Mutating a nanobody against a Microbacterium YciI family protein

The target was a YciI family protein from Microbacterium, possibly a single domain of it. Its site combined an exposed stretch of strand with the neighbouring loop and helical surfaces.

Target sequence: MDFLITAHDADDAIERRREHRPAHLENVRRVARGGHVRSAGAILDAEGQMVGSTLHVTFPSRRDLQAWLDSDPYTVGQVWQTVSVQEIRLANLSDPAPQ

Starting nanobody (VHH, 126 residues): QVQLQESGGGLVQAGGSLRLSCAASGNISSFPLLGWYRQAPGKERELVASISSTGATAYADSVKGRFTISRDNAKNTVYLQMNSLKPEDTAVYYCAAVKWFDYNGNTPTLTLKIYWGQGTQVTVSS

Folding the sequences together gives this model.
Amino acid sequence: MDFLITAHDADDAIERRREHRPAHLENVRRVARGGHVRSAGAILDAEGQMVGSTLHVTFPSRRDLQAWLDSDPYTVGQVWQTVSVQEIRLANLSDPAPQ
Amino acid sequence: QVQLQESGGGLVQAGGSLRLSCAASGNISSFPLLGWYRQAPGKERELVASISSTGATAYADSVKGRFTISRDNAKNTVYLQMNSLKPEDTAVYYCAAVKWFDYNGNTPTLTLKIYWGQGTQVTVSS
Repeated sequence: MDFLITAHDADDAIERRREHRPAHLENVRRVARGGHVRSAGAILDAEGQMVGSTLHVTFPSRRDLQAWLDSDPYTVGQVWQTVSVQEIRLANLSDPAPQ
Repeated sequence: QVQLQESGGGLVQAGGSLRLSCAASGNISSFPLLGWYRQAPGKERELVASISSTGATAYADSVKGRFTISRDNAKNTVYLQMNSLKPEDTAVYYCAAVKWFDYNGNTPTLTLKIYWGQGTQVTVSS
């Protein structure tokens, strides 16, 4: 199942994001090595400050995704205040065979 | 509903140790995070330590290496071992249960919600 994740940081989380970012990146890299991450990045404000995260991931179920979200360093360190999770369907962008 | 009751607070000299306990009742299994917060007079309540259901932990920088959070699932209890205490650690300490909560019932968006204990006073004298 493919999911789009949009997370927004707590208003006071700038320093907590900095503190927990190395562990968060390692946690994301771990699931990326397992084939679970199609893309990931920080959401920026108009000044280029990191204020959230966006991820496109694949997991067998919403329950498996929730377990990963609950254990992420940005959850445990309370960097993220809100998380939006939406299941998505990827479009097939391969050209059809002629005929 | 969850109810949280802290114990183990008190007066201790600087450099000393205390162990805080938090007994939980109700449906704690629905809470992916348990933690400790503290609030000194005139200051905002701050996260001290948290622990996930899988054992992942986070600590405030001011307590790293001195404080250890743990949980005992059989006793439905979370602990905070506080070593090398400083006068700056003086505060009311609150146990907390934390989960992603859907305030609107049908939205894709979850917000962290915190359920608080009553608090226990820790006072560190110089």

All structures and binding effects here were model predictions, and experiments might show something different. Numbering is sequential along each chain and follows no antibody scheme.

At the start, the binder's CDR3 ran alongside the target strand, with binder P108, L110 and L112 pairing backbone to backbone with target V85, V83 and Q81. Binder W100 lay against target T75 and W80 to V83. Binder L33, Y37, L47, S50 and A58 surrounded target T75 to Q78, where a helix ended in a loop.

1. Note re L112->R: predicted affinity for the target improved greatly. In CDR3, leucine had rested against target Q78 and paired with the backbone of Q81. Arginine kept both contacts and added hydrogen bonds to both glutamine side chains, probably suiting these amides well enough to outweigh the like charge of nearby target R16. Elsewhere, binder S50 gained a hydrogen bond to target Q78, while some packing on target D70 and T75 was lost. This became the running best.

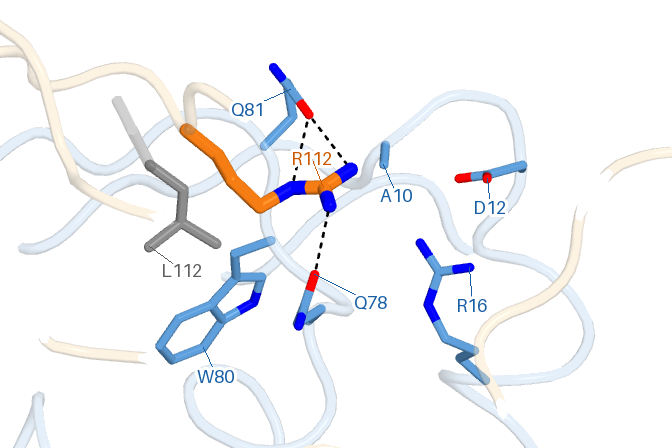
L112->R with target A10, D12, R16, Q78, W80 and Q81, showing the old side chain in gray, the new one in orange and target residues in blue. These views use one predicted model apiece and draw its polar contacts as dashes; the discussion ignores those that don't recur across predictions.

2. In the P108->K variant, predicted recognition of the target was about equal to that of the running best. Proline and lysine made the same backbone hydrogen bond with target V85, suggesting that this CDR3 position worked mainly through its main chain. The mutation was not kept.

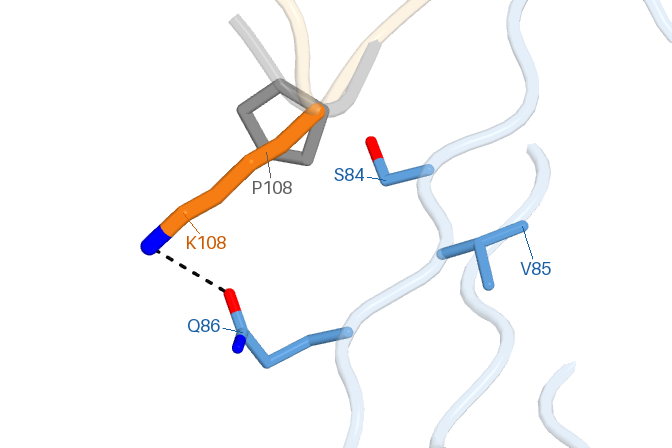
P108->K with target S84, V85 and Q86.

3. R112->S in the binder was expected to lower affinity for the target sharply. The variant could not be placed reliably on the target, so its contacts were unknown. Serine was probably too short to reproduce arginine's bonds to target Q78 and Q81. R112 stayed.

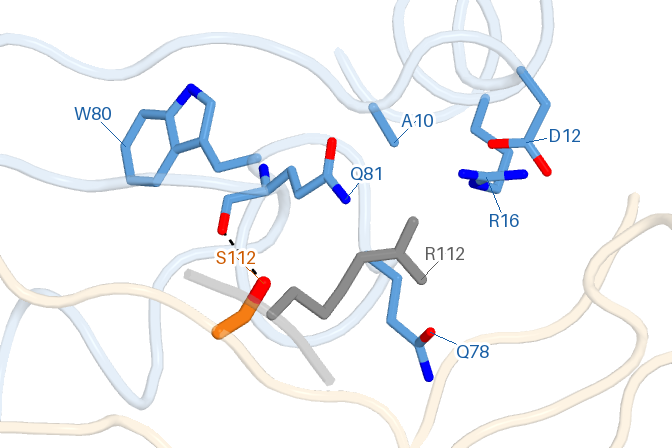
R112->S with target R16, Q78, Q81 and their neighbours.

4. Applied to this binder, I51->T was predicted to be beneficial for binding the target. Neither residue at this CDR2 position made a persistent target contact, although binder L33 moved its packing from target Q78 to T75. The contacts did not explain the gain, which may have come from an indirect effect on CDR2's shape. T51 joined the running best.

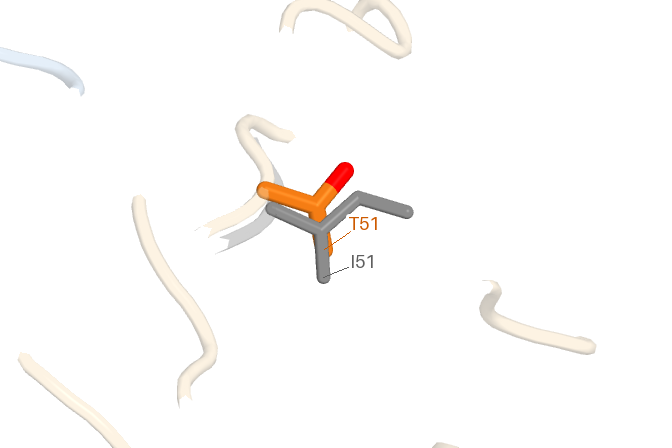
I51->T, with no target residue close enough to be drawn.

5. Note re V98->P: modelled affinity for the target weakened greatly. Valine, near the start of CDR3, had only grazed target Q78, yet the proline variant had no dependable binding pose. Proline restricts the backbone and lacks an amide hydrogen, so it may have distorted the base of the loop. V98 stayed.

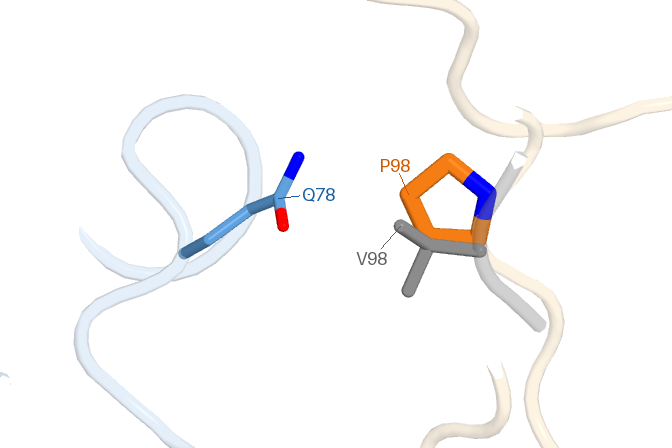
V98->P with target Q78.

6. In the R112->K variant, computed recognition of the target was far poorer than in the running best. No reliable complex emerged, even though the positive charge was preserved. This suggested that target Q78 and Q81 needed arginine's flat guanidinium group, which reaches farther and donates hydrogen bonds over a wider span than lysine's amine. R112 was retained.

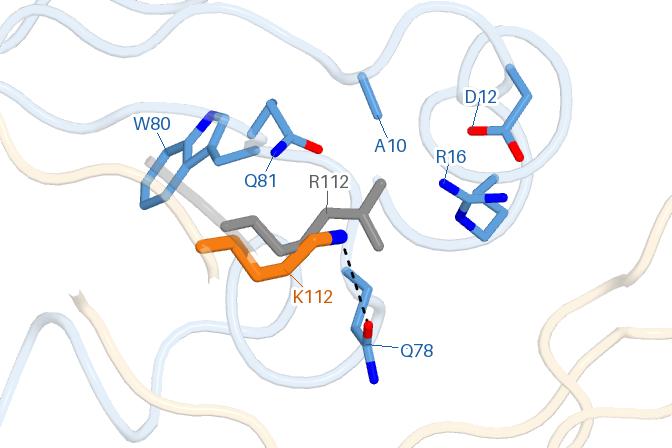
R112->K with target R16, Q78, Q81 and their neighbours.

7. S50->G in the binder was expected to lower affinity for the target substantially. The CDR2 serine had hydrogen-bonded to the backbone of target V76 and the side chain of Q78, whereas glycine hardly reached V76. Bonds from binder D61 to target E19 and from binder T109 to target S84 also disappeared. The small hydroxyl appeared to anchor the end of the target helix, and S50 stayed.

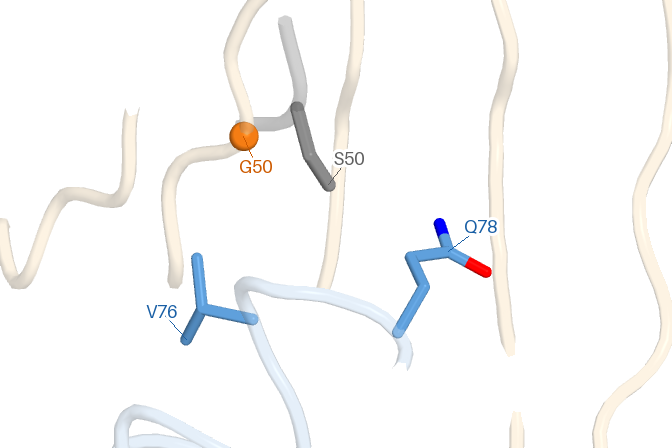
S50->G with target V76 and Q78.

8. Applied to this binder, R112->P was predicted to be strongly detrimental to binding the target. The variant found no convincing position on the target. Proline could supply neither arginine's side-chain bonds to target Q78 and Q81 nor an amide hydrogen for backbone pairing, and either loss may have contributed. The mutation was dropped.

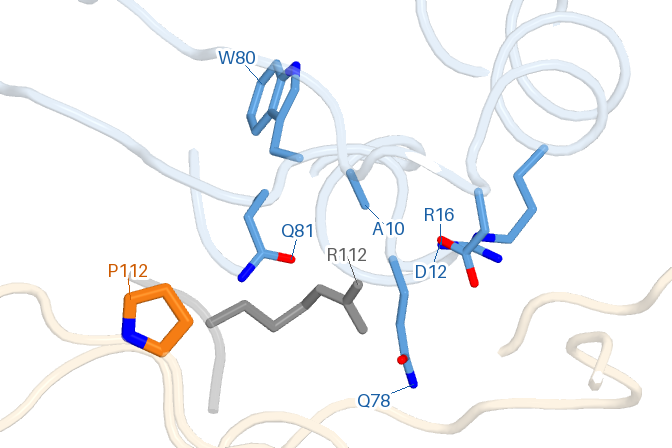
R112->P, laid onto the earlier design's pose, with target R16, Q78, Q81 and their neighbours.

9. Note re L33->Y: predicted affinity for the target fell steeply. Leucine in CDR1 had leaned on target T75. Tyrosine touched target D70, T75 and V76 and hydrogen-bonded to D70, but the binder lost its bonds to target E19 and S84. The larger ring may have nudged the binder out of its fit, gaining local contacts at the expense of distant ones. L33 stayed.

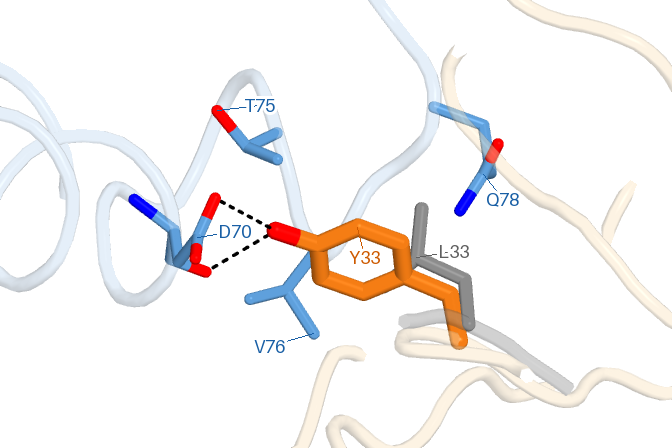
L33->Y with target D70, T75, V76 and Q78.

10. In the L33->Q/A58->G/P108->K variant, predicted recognition of the target was far poorer than in the running best. No trustworthy pose was obtained. Binder L33 and A58 had covered target T75 and V76, and these mutations reduced that nonpolar surface. Since P108->K alone had been about neutral in trial 2, the other two were likelier causes, though neither was isolated. The set was not kept.

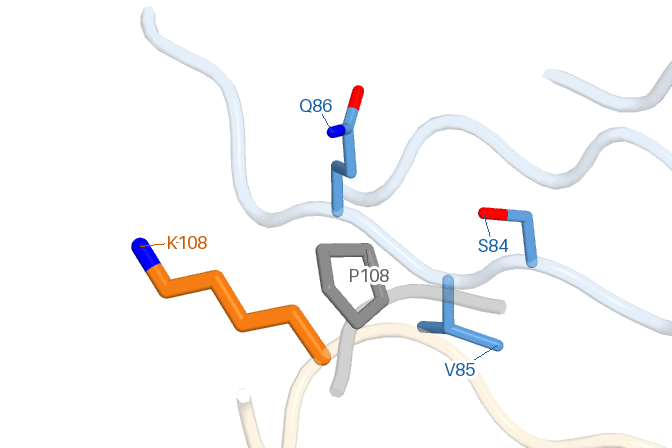
P108->K with target S84, V85 and Q86.

11. T111->E in the binder was expected to lower affinity for the target greatly. Both CDR3 residues lay against target T82, and the only contact lost was a hydrogen bond from the backbone of binder P108 to target S84. The contacts did little to explain so large a drop; a negative charge may have been costly to shield from water here. T111 stayed.

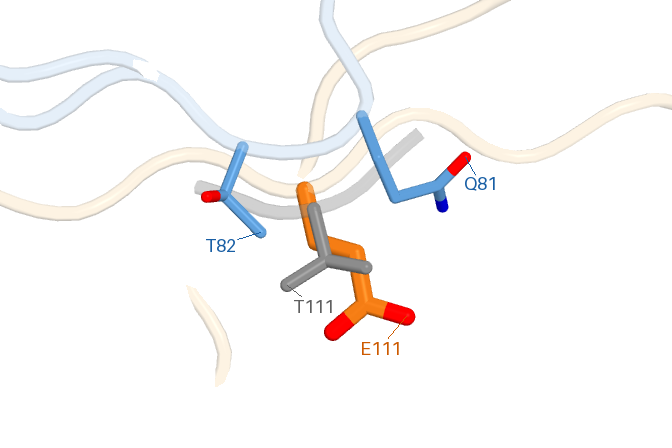
T111->E with target Q81 and T82.

12. Applied to this binder, L33->K/A56->D/T111->L was predicted to be highly detrimental to binding the target. The original residues had touched target T75, V76 and T82, respectively, and the variant's placement was uncertain. Putting charges against the uncharged T75 and V76 patch was a plausible cause, but the three effects could not be separated. The running best was unchanged.

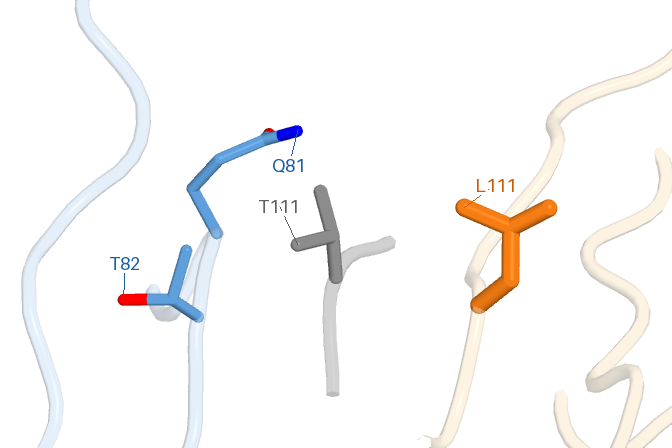
T111->L, laid onto the earlier design's pose, with target Q81 and T82.

13. Note re S52->R/Y59->N/P108->F: computed affinity for the target weakened greatly. In CDR2, S52 had only brushed target V76, and Y59 target E19 and H20, while binder P108 had contacted target S84 to Q86. Without a reliable pose for the variant, the contacts could not show whether added bulk or the loss of the tyrosine ring was responsible. None of the three was kept.

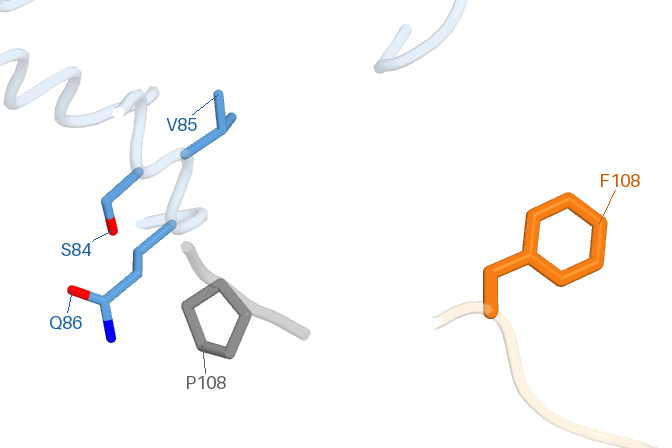
P108->F, laid onto the earlier design's pose, with target S84, V85 and Q86.

14. In the P108->K/L110->F/T111->Y variant, predicted recognition of the target was improved over the running best. Binder K108 and F110 preserved the backbone pairing with target V85 and V83, and Y111 still rested on target T82. Position 108 gave up its contacts with target S84 and Q86, so the contacts did not explain the gain. The new residues may have suited CDR3's extended conformation, but no single one could be credited. All three were carried forward.

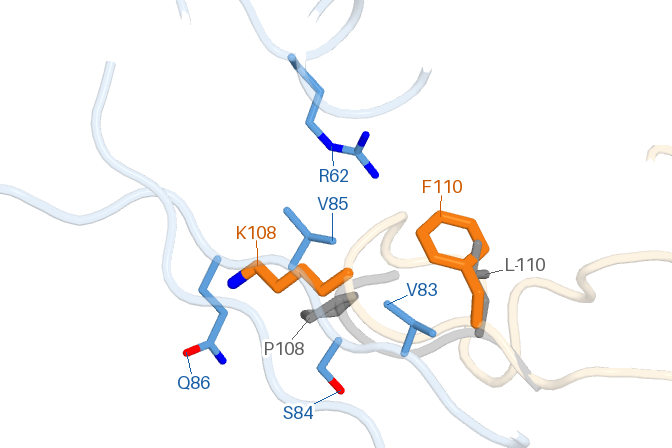
P108->K/L110->F with target R62 and V83 to Q86.

15. L33->T/T107->V/F110->W in the binder was expected to lower affinity for the target sharply. The binder adopted a different pose. T33 lost leucine's packing on target T75 and V76, and binder position 107 remained at the fringe of target R62. Binder W110 lay against target F3, R62, L65, Q66 and V85, and its backbone paired with V85 instead of V83. This change of strand register may have cost more than the new packing returned. The set was dropped.

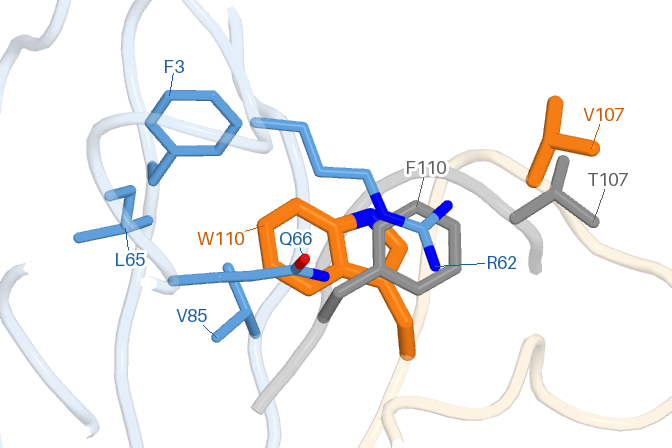
T107->V/F110->W, with the old binder laid onto the new pose, beside target F3, R62, L65, Q66 and V85.

16. Applied to this binder, L33->G/T57->N/Y111->L was predicted to be strongly detrimental to binding the target. The pose shifted. Binder G33 lost the packing on target T75 and V76, N57 lost a marginal contact with V76, and L111 lay on target Q81 rather than T82. Hydrogen bonds from binder S50 to target Q78 and from binder D61 to target E19 also went. Smaller side chains at 33 and 111 may have let the binder slide, although neither was tested alone. The running best stood.

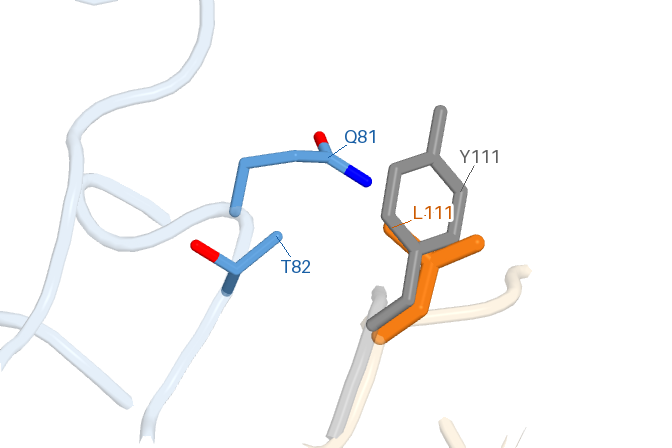
Y111->L with target Q81 and T82.

The best design overall came from trial 14 and carried I51->T/P108->K/L110->F/T111->Y/L112->R. It was predicted to bind far better than the start, with a confidently modelled interface.

Final sequence: QVQLQESGGGLVQAGGSLRLSCAASGNISSFPLLGWYRQAPGKERELVASTSSTGATAYADSVKGRFTISRDNAKNTVYLQMNSLKPEDTAVYYCAAVKWFDYNGNTKTFYRKIYWGQGTQVTVSS

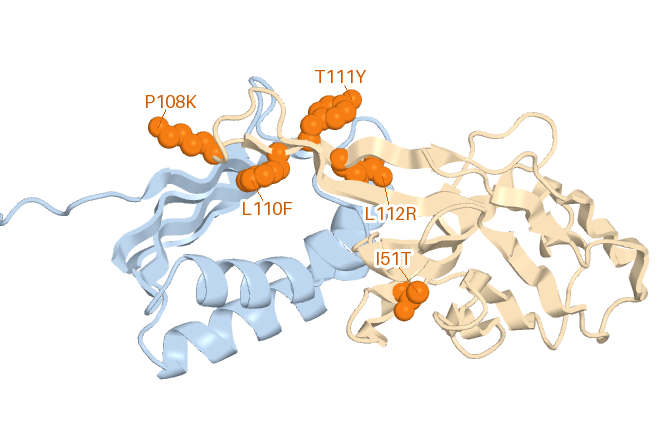
The whole final complex, with the target in pale blue, the binder in pale orange and the side chains that differ from the start as orange spheres.

The predictions favored, above all, a binder that satisfied target Q78 and Q81 with hydrogen bonds. This called for arginine at binder 112, where leucine, serine, lysine and proline all fared far worse, and for the hydroxyl of S50, with Y37 also bonding to Q78. Around target T75 to Q78, the best design used nonpolar L33, L47, A56 and A58, while binder W100 covered target W80 to V83.

The predictions also favored a CDR3 paired in register with the target strand, binder 108, 110 and 112 facing target V85, V83 and Q81. K108, F110 and Y111 helped as a set, and T51 helped without steady target contact. They disfavored proline at binder 98, glycine at 50, glutamate at 111 and tyrosine at 33. Every other replacement of L33 also fared badly, though only ever tried alongside other mutations. Extra local contacts were no advantage when they came with a changed register or broken hydrogen bonds across the interface.